# Fitting an antibody to a response regulator

How can an antibody grip a site that mixes nonpolar side chains with polar groups that are costly to strip of water? The target here is a two-component system response regulator from Gammaproteobacteria, and the binder is an antibody Fv.

Target: MIGHAKRLMLIDDDEVLCDTLCNAFTRRGFEVKTACDQVSAEKVIESFCPELAVVDLRLGQSSGLHIIKLLKQKDENTKIVMLTGFANIATAVEAVKLGAMQYITKPANVDEILSAFDKIAPDVDTVPPEQPLSVKRLEWEHMHQVLQLCDGNISQAARLLNMHRRTLQRKLAKKPVRS

Starting binder: VH: QVQLVQSGAEVKKPGASVKVSCKASGYTIADSFVSWVRQAPGQGLEWMGVILTDILTFYAQKLQGRVTMTTDTSTSTAYMELRSLRSDDTAVYYCARLENLAMDVWGQGTTVTVSS VL: DIQMTQSPSSLSASVGDRVTITCRASEDVSNYFSWYQQKPGKAPKLLIYAASTLHTGVPSRFSGSGSGTDFTLTISSLQPEDFATYYCQQANKDVTFGQGTKLEIK

The two are predicted to dock like this:
């Protein structure tokens, strides 16, 4: 059966991440809509009826949890993945009870997000450091994630990161220690 | 009757791994969350982590990288694996059902002894 | 990690006494807070969740109060079966237990 593209919604206030993910998911054949706050998200949910949703839990206050509730009220079959830079057990428990299927920490690439929708467990055997990532390591990982979402197009990634192509190349060539 | 029944006692050498099982009966394990807690001899309770979905877990920061928690819904069993064991990992290990952010049903405990 | 500090670490009391145990969280945990009882060689038992809600089957002489950072467990008339160790627990950003309060017969 020839079907239409699956409808995927991104709800996150990070403009660069949203634009990058939107382009990457569109290249994968998804019909994508974005929202940067609760008010715009409510309007998009009503008109777009997403089949898949990526929700930032820190979309202002507790707006991410409210958006999860609205998505499930609109269509209980909507698959929901949470994407966040910060984990909180009480919030994660509530999100899963509301119907989210996965909780992914930033940075995350398109394949990690798609695997979460298919309930594919990440294959992680490495010992994560107890310390938070250094600022340089976080910067490098973000730049690398954007580059991957641009399929290795350094000029496009540099434009999205608001930096010169040569600067991005130099920073990517020097992988910082994790902490 | 809601119950959590754990696997039997284990004796291990330093550097080994241990995997404790926790079988749920009287409810569907996929409908709730399993948390793990340990207690060294004469000490208090230490939270180890919680599994919220097949692939979503939170581990205590102290144990990050040494612990893996899984569930098998077909057998209604949760597992906790602790790797690179040290003598201070000697403890009773409990699984517990997390409801309302509290542990309302506890397994009987599994004694793990780590000695040379 | 949110630190949970119980007071006292131990106490002696007689049957019939009113007993109060306190627990302080190092930061706000709302009402995501529980009390447990543990007897030697046994798994802990949930007494109170959501700071003040009595768990099913727990005698009414147990009560909990507080919110945010300061919490109290009260036993209104101590019974022989209440001699045990008591733990507080929060589950907000992470999950942590207090160090325990051992309640002994005087």
């Amino acid at each position: 059966m020839i079907g239409h593209a699956k409808r995927l919604m991104l709800i996150d206030d990070d403009e660069v991440l949203c634009d990058t993910l939107c382009n990457a998911f569109t290249r994968r054949g998804f019909e994508v809509k974005t929202a940067c706050d609760q008010v715009s998200a409510e309007k998009v949910i009503e008109s777009f009826c997403p089949e898949l949703a990526v929700v930032d839990l820190r979309l202002g206050q507790s707006s991410g949890l409210h958006i999860i509730k609205l998505l499930k009220q609109k269509d209980e079959n909507t698959k929901i993945v949470m994407l966040t830079g910060f984990a909180n057990i009480a919030t994660a428990v509530e999100a899963v009870k509301l119907g989210a299927m996965q909780y992914i920490t930033k940075p995350a690439n398109v394949d990690e997000i798609l695997s979460a929708f298919d309930k594919i467990a990440p294959d992680v055997d490495t010992v994560p450091p107890e310390q938070p990532l250094s600022v340089k390591r976080l910067e490098w990982e973000h730049m690398h994630q954007v580059l991957q979402l641009c399929d290795g197009n350094i000029s496009q990634a540099a434009r999205l990161l608001n930096m010169h192509r040569r600067t991005l190349q130099r920073k990517l060539a020097k992988k910082p220690v994790r902490s | 009757q809601v119950q959590l029944v754990q696997s039997g006692a284990e004796v291990k050498k330093p550097g080994a791994s241990v995997k404790v099982s926790c079988k749920a009966s009287g409810y569907t394990i996929a409908d709730s969350f399993v948390s793990w807690v340990r207690q060294a001899p004469g000490q208090g309770l230490e939270w180890m982590g919680v599994i919220l979905t097949d692939i979503l877990t939170f581990y205590a920061q102290k144990l990050q990288g040494r612990v893996t928690m899984t569930t098998d819904t077909s057998t209604s069993t949760a597992y906790m694996e602790l790797r690179s064991l040290r003598s201070d990992d000697t403890a009773v290990y409990y699984c517990a059902r997390l409801e309302n952010l509290a542990m309302d049903v506890w397994g009987q405990g599994t004694t793990v002894t780590v000695s040379s | 990690d949110i630190q949970m500090t119980q007071s006292p670490s131990s106490l002696s009391a007689s049957v019939g006494d009113r007993v109060t145990i306190t627990c302080r969280a190092s930061e706000d945990v709302s009402n995501y807070f529980s009390w447990y009882q543990q007897k030697p060689g046994k798994a802990p038992k949930l007494l109170i969740y959501a700071a003040s809600t009595l768990h099913t089957g727990v005698p009414s002489r147990f009560s909990g109060s507080g919110s945010g950072t300061d919490f109290t467990l009260t036993i209104s008339s101590l019974q022989p079966e209440d001699f045990a160790t008591y733990y507080c627990q929060q589950a907000n950003k992470d999950v942590t237990f207090g160090q325990g309060t051992k309640l002994e017969i005087k």

All structures and binding outcomes are computed, and none has been tested experimentally. H: and L: mark the binder's heavy and light chains, each numbered sequentially; unprefixed residues are the target's. Each design is made from and compared with the template, the best binder so far.

## Design 1

Problem: Should we prioritize H:F58V?

Solution: No, predicted binding falls. In CDR-H2, phenylalanine covers A87, I89 and A92, whereas valine reaches only I89. The binder shifts, and H:L52 loses A92 and V93, which new contacts from H:I55 and H:L56 apparently cannot offset.

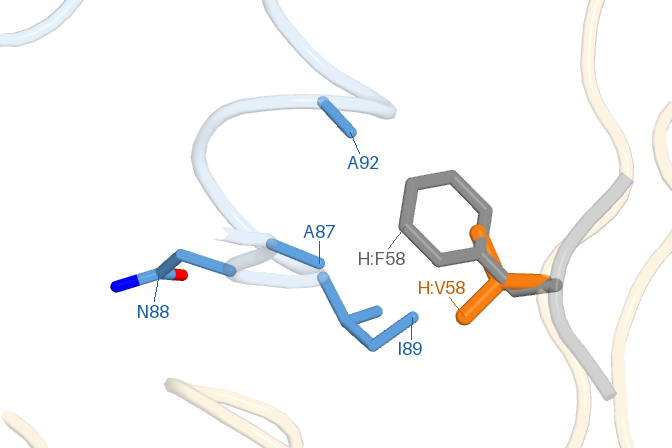
H:F58V beside A87, I89 and A92, with the old side chain gray, the new orange and the target blue. These views use one predicted model apiece and draw its polar contacts as dashes; the text goes by what most predictions agree on, which may be fewer bonds.

## Design 2

Problem: How do H:L52M, H:L101W and L:Y32M alter the interaction?

Solution: The modelled interaction is greatly diminished. The original residues rest against helical A90, A92 and V93. Tryptophan may crowd this surface, but no reliable placement emerges to single out a culprit.

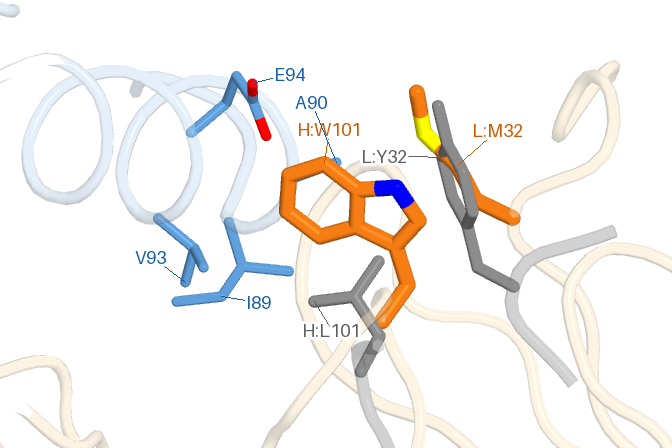
H:L101W and L:Y32M near A90 and V93.

## Design 3

Problem: Briefly, what does H:F58Y do to binding?

Solution: It impairs predicted binding. Tyrosine adds a hydrogen bond to the A87 backbone but gives up A92. As the binder shifts, H:L52 again leaves A92 and V93, and H:T53 leaves V96. The lost packing plausibly outweighs the bond.

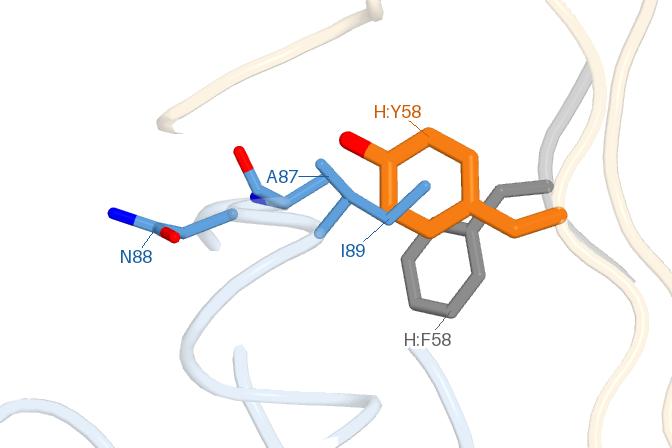
H:F58Y near A87 and I89, with the old binder overlaid on the new pose.

## Design 4

Problem: Is a binder with H:T53L, H:F58L and H:L101S worth prioritizing?

Solution: No, computed binding falls sharply, and the complex's arrangement is uncertain. Serine probably sacrifices the nonpolar contact of H:L101 with A90 and V93, though positions facing V96 and I89 change too.

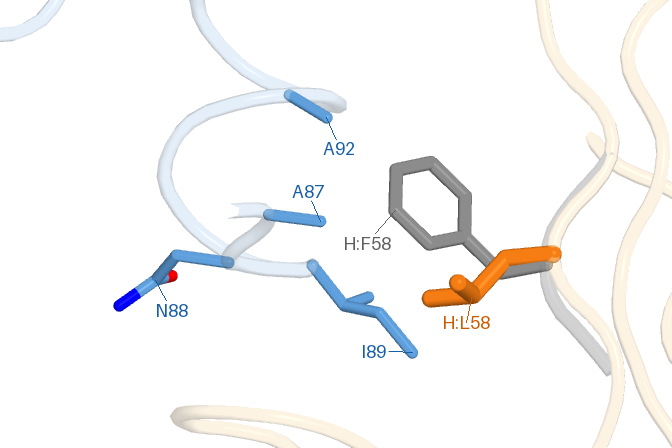
H:F58L near A87, I89 and A92, overlaid on the template's pose.

## Design 5

Problem: How does the interaction respond to H:L52Q, H:I55D and L:D94G?

Solution: It is predicted to weaken greatly, with no dependable structure to inspect. Polar groups replace hydrocarbon facing A92 and V93 (H:L52) and Q102 and K119 to A121 (H:I55), and may be costly to bury. L:D94 only grazes I89 in the template.

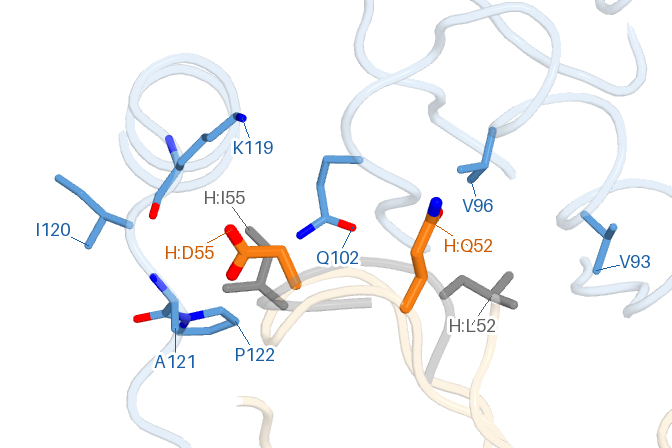
H:I55D and H:L52Q near V93, Q102 and K119, overlaid on the template's pose.

## Design 6

Problem: What do H:I55R, H:L56Y and H:F58P do to binding?

Solution: They improve predicted binding, and this becomes the template. In a shifted pose, H:R55 hydrogen-bonds to the side chain and backbone of S115, and through its own backbone to Q102. H:T53 trades V96 for a hydrogen bond to Q102.

Proline touches only I89, but H:Y56 takes over A87 and A92 while keeping Y103. Its ring may compensate for the lost phenylalanine, though no mutation can be credited alone.

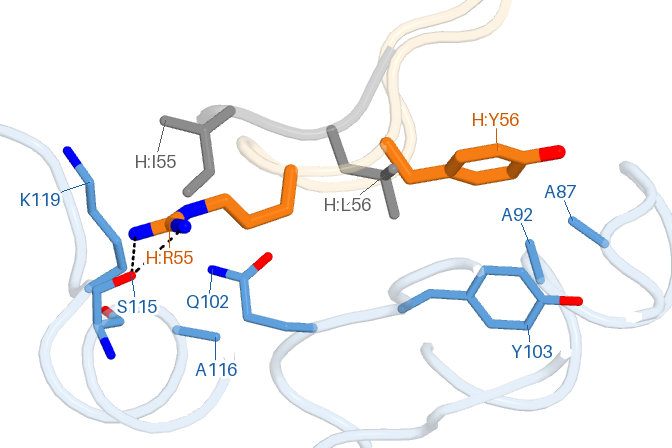
H:I55R and H:L56Y near Q102, Y103 and S115, with the old binder overlaid on the new pose.

## Design 7

Problem: Should we pursue H:F33G with H:T53S and H:Y56S?

Solution: No, expected binding drops steeply, and the binder cannot be placed reliably. Removing the rings that cover V93 and V96 (H:F33) and A87, A92 and Y103 (H:Y56) probably leaves nonpolar surface bare.

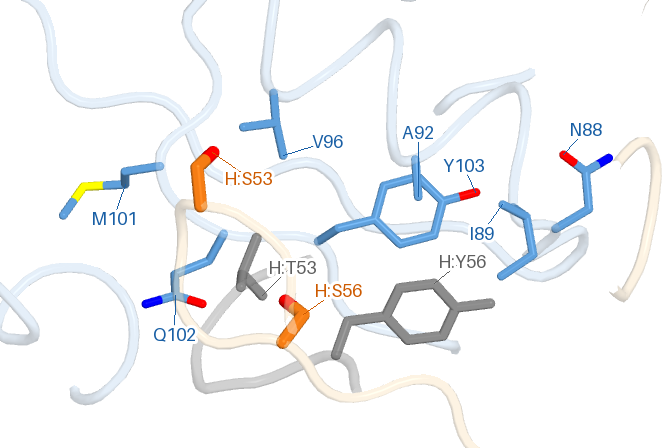
H:Y56S and H:T53S near A92, Q102 and Y103, overlaid on the template's pose.

## Design 8

Problem: How do H:L52D, H:R55D and H:Y56F change the interaction?

Solution: The computed interaction is much weaker and its geometry unresolved. Aspartate would put charge beside I89 and V93 at H:52, and may be too short to reach S115 from H:55. The missing tyrosine hydroxyl cannot be judged separately.

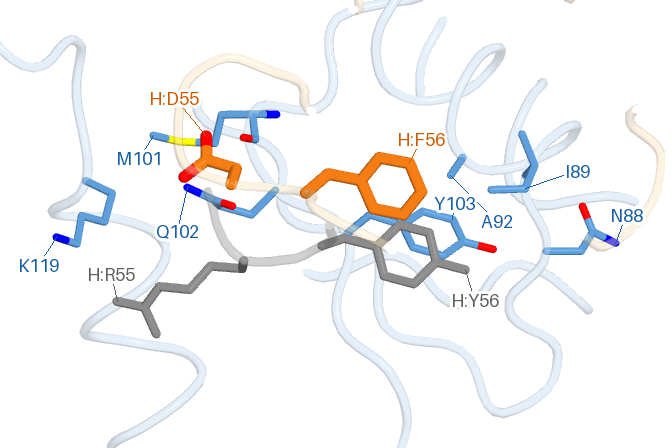
H:Y56F and H:R55D near Q102 and Y103, overlaid on the template's pose.

## Design 9

Problem: Briefly, H:R55K and binding?

Solution: Essentially no predicted effect, so arginine stays. Lysine loses the hydrogen bonds but still lies against Q102 and S115, and adds A116. A long, positive side chain may matter more than those particular bonds.

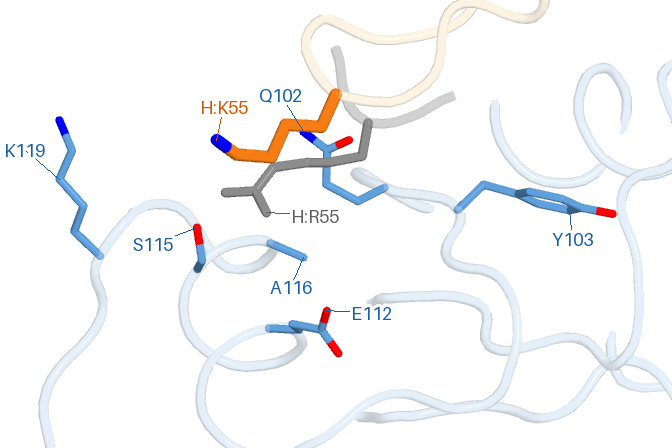
H:R55K beside Q102, S115 and A116.

## Design 10

Problem: Do H:L52G, L:N92L and L:K93E deserve priority?

Solution: No, modelled binding falls. Glycine gives up leucine's contacts with I89 and V93, the likeliest cost. L:L92 keeps its backbone hydrogen bonds to I89 and A90, while L:E93 stays against N88 and adds a backbone bond to I89.

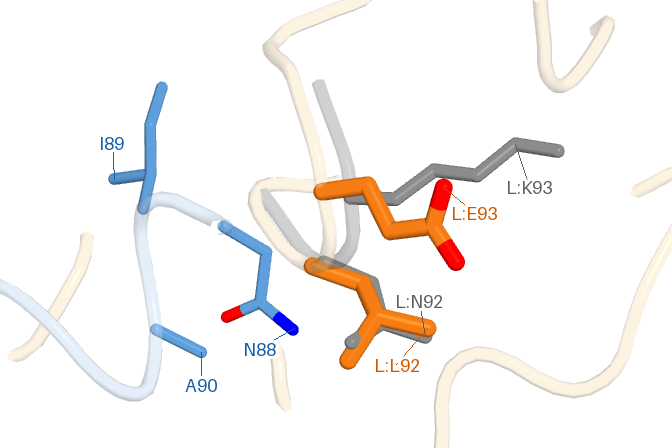
L:N92L and L:K93E near N88, I89 and A90, with the old binder overlaid on the new pose.

## Design 11

Problem: How do H:T53L, H:D54N and H:E99Y affect the interaction?

Solution: The predicted interaction is greatly diminished. H:L53 touches V96, Q102 and Y103, and H:N54 meets A121, but both positions lose their hydrogen bonds to Q102, as does H:R55. Leaving that amide without these partners may explain the loss. H:Y99 finds no lasting contact, where glutamate only brushes K97.

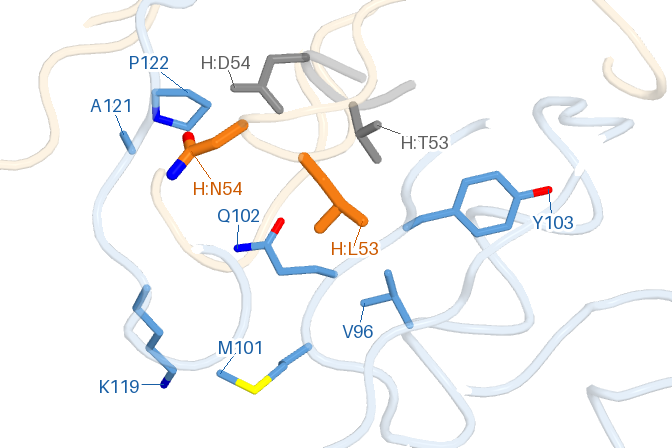
H:T53L and H:D54N near V96, Q102 and A121.

## Design 12

Problem: What about H:F33I, H:L98W and L:N92Y?

Solution: They impair computed binding. H:I33 keeps V93 but loses V96, and L:V95 leaves I89. H:W98 reaches I89 and V93, which leucine at most skims, apparently without compensating. L:Y92 preserves the backbone bonds.

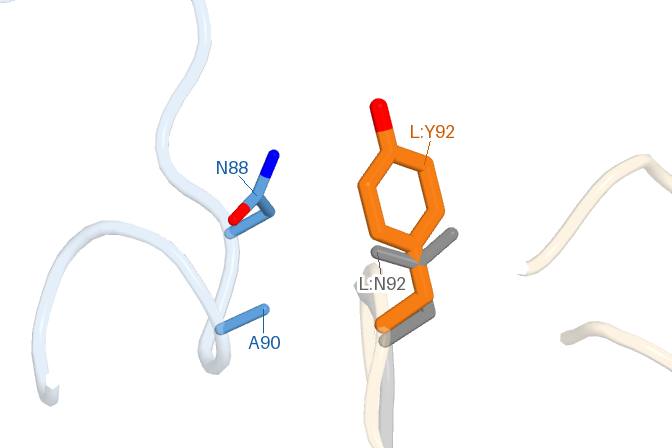
L:N92Y beside N88 and A90.

## Design 13

Problem: Should we prioritize H:L52V?

Solution: Yes, predicted binding rises, and this becomes the template. Valine keeps V93 and exchanges I89 for A92. Meanwhile H:V50 meets I89 as L:V95 leaves it, and H:F33 regains K97. A shorter side chain that remains nonpolar may let its neighbours settle against the helix.

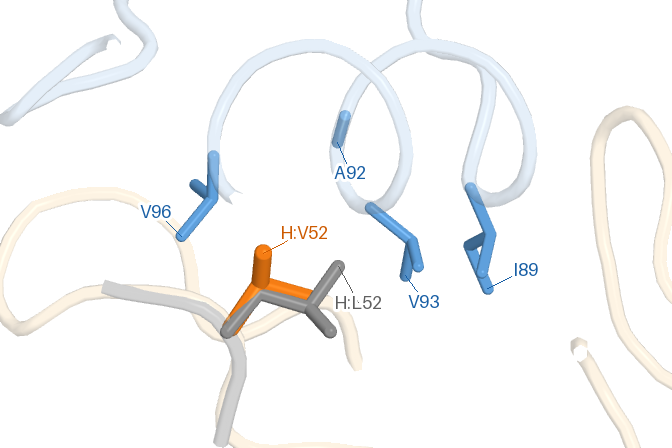
H:L52V near I89, A92 and V93.

## Design 14

Problem: How does H:Y56Q alter the interaction?

Solution: The modelled interaction is diminished. Tyrosine spans A87, A92 and Y103 and hydrogen-bonds to the N88 backbone. Glutamine holds only Y103, bonding to its backbone, while H:W47 and H:V50 lose I89. The ring's breadth seems to matter.

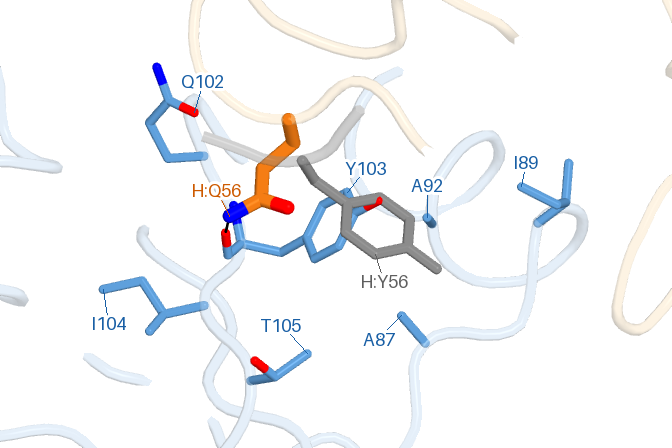
H:Y56Q near A87, A92 and Y103.

## Design 15

Problem: Briefly, what do H:F33R, H:L98F and L:N92T do?

Solution: They impair expected binding. Arginine keeps V93 but loses V96 and K97, whose positive charge may repel it. H:F98 gains packing against I89 and V93, and L:T92 retains the backbone bonds. As in design 12, losing the H:F33 ring is a plausible cause, but added bulk at H:98 could contribute.

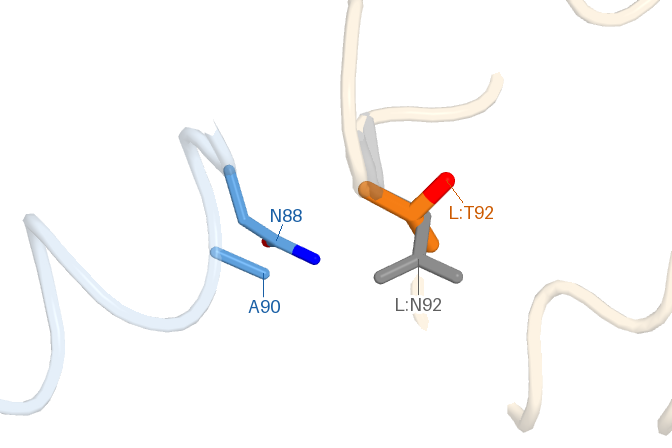
L:N92T near N88 and A90, with the old binder overlaid on the new pose.

## What the target wants

The best design carries H:L52V, H:I55R, H:L56Y and H:F58P. Its interface is confidently modelled, and its predicted binding far exceeds the starting binder's.

Final binder: VH: QVQLVQSGAEVKKPGASVKVSCKASGYTIADSFVSWVRQAPGQGLEWMGVIVTDRYTPYAQKLQGRVTMTTDTSTSTAYMELRSLRSDDTAVYYCARLENLAMDVWGQGTTVTVSS VL: DIQMTQSPSSLSASVGDRVTITCRASEDVSNYFSWYQQKPGKAPKLLIYAASTLHTGVPSRFSGSGSGTDFTLTISSLQPEDFATYYCQQANKDVTFGQGTKLEIK

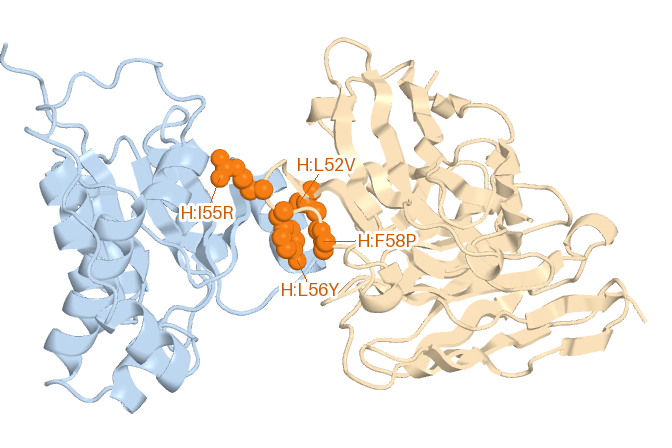
The final complex, with the target pale blue, the binder pale orange and mutated side chains as orange spheres.

The predictions favor nonpolar cover for the helical surface from I89 to V96: aromatic H:F33 and compact H:V52, supported by H:W47, H:V50, H:P58, H:L101 and L:Y32. Beside it, they favor tyrosine at H:56 bridging A87, A92 and Y103, hydrogen-bond partners for Q102 at H:53 and H:54, and arginine or lysine at H:55. L:92 holds I89 and A90 through its backbone with every side chain tried.

The predictions discourage glutamine at H:56, and valine or tyrosine at H:58 in the starting binder. Less certainly, because these mutations come in combinations, they argue against removing the H:33 ring, glycine or polar residues at H:52, aspartate at H:55, and replacing H:L101.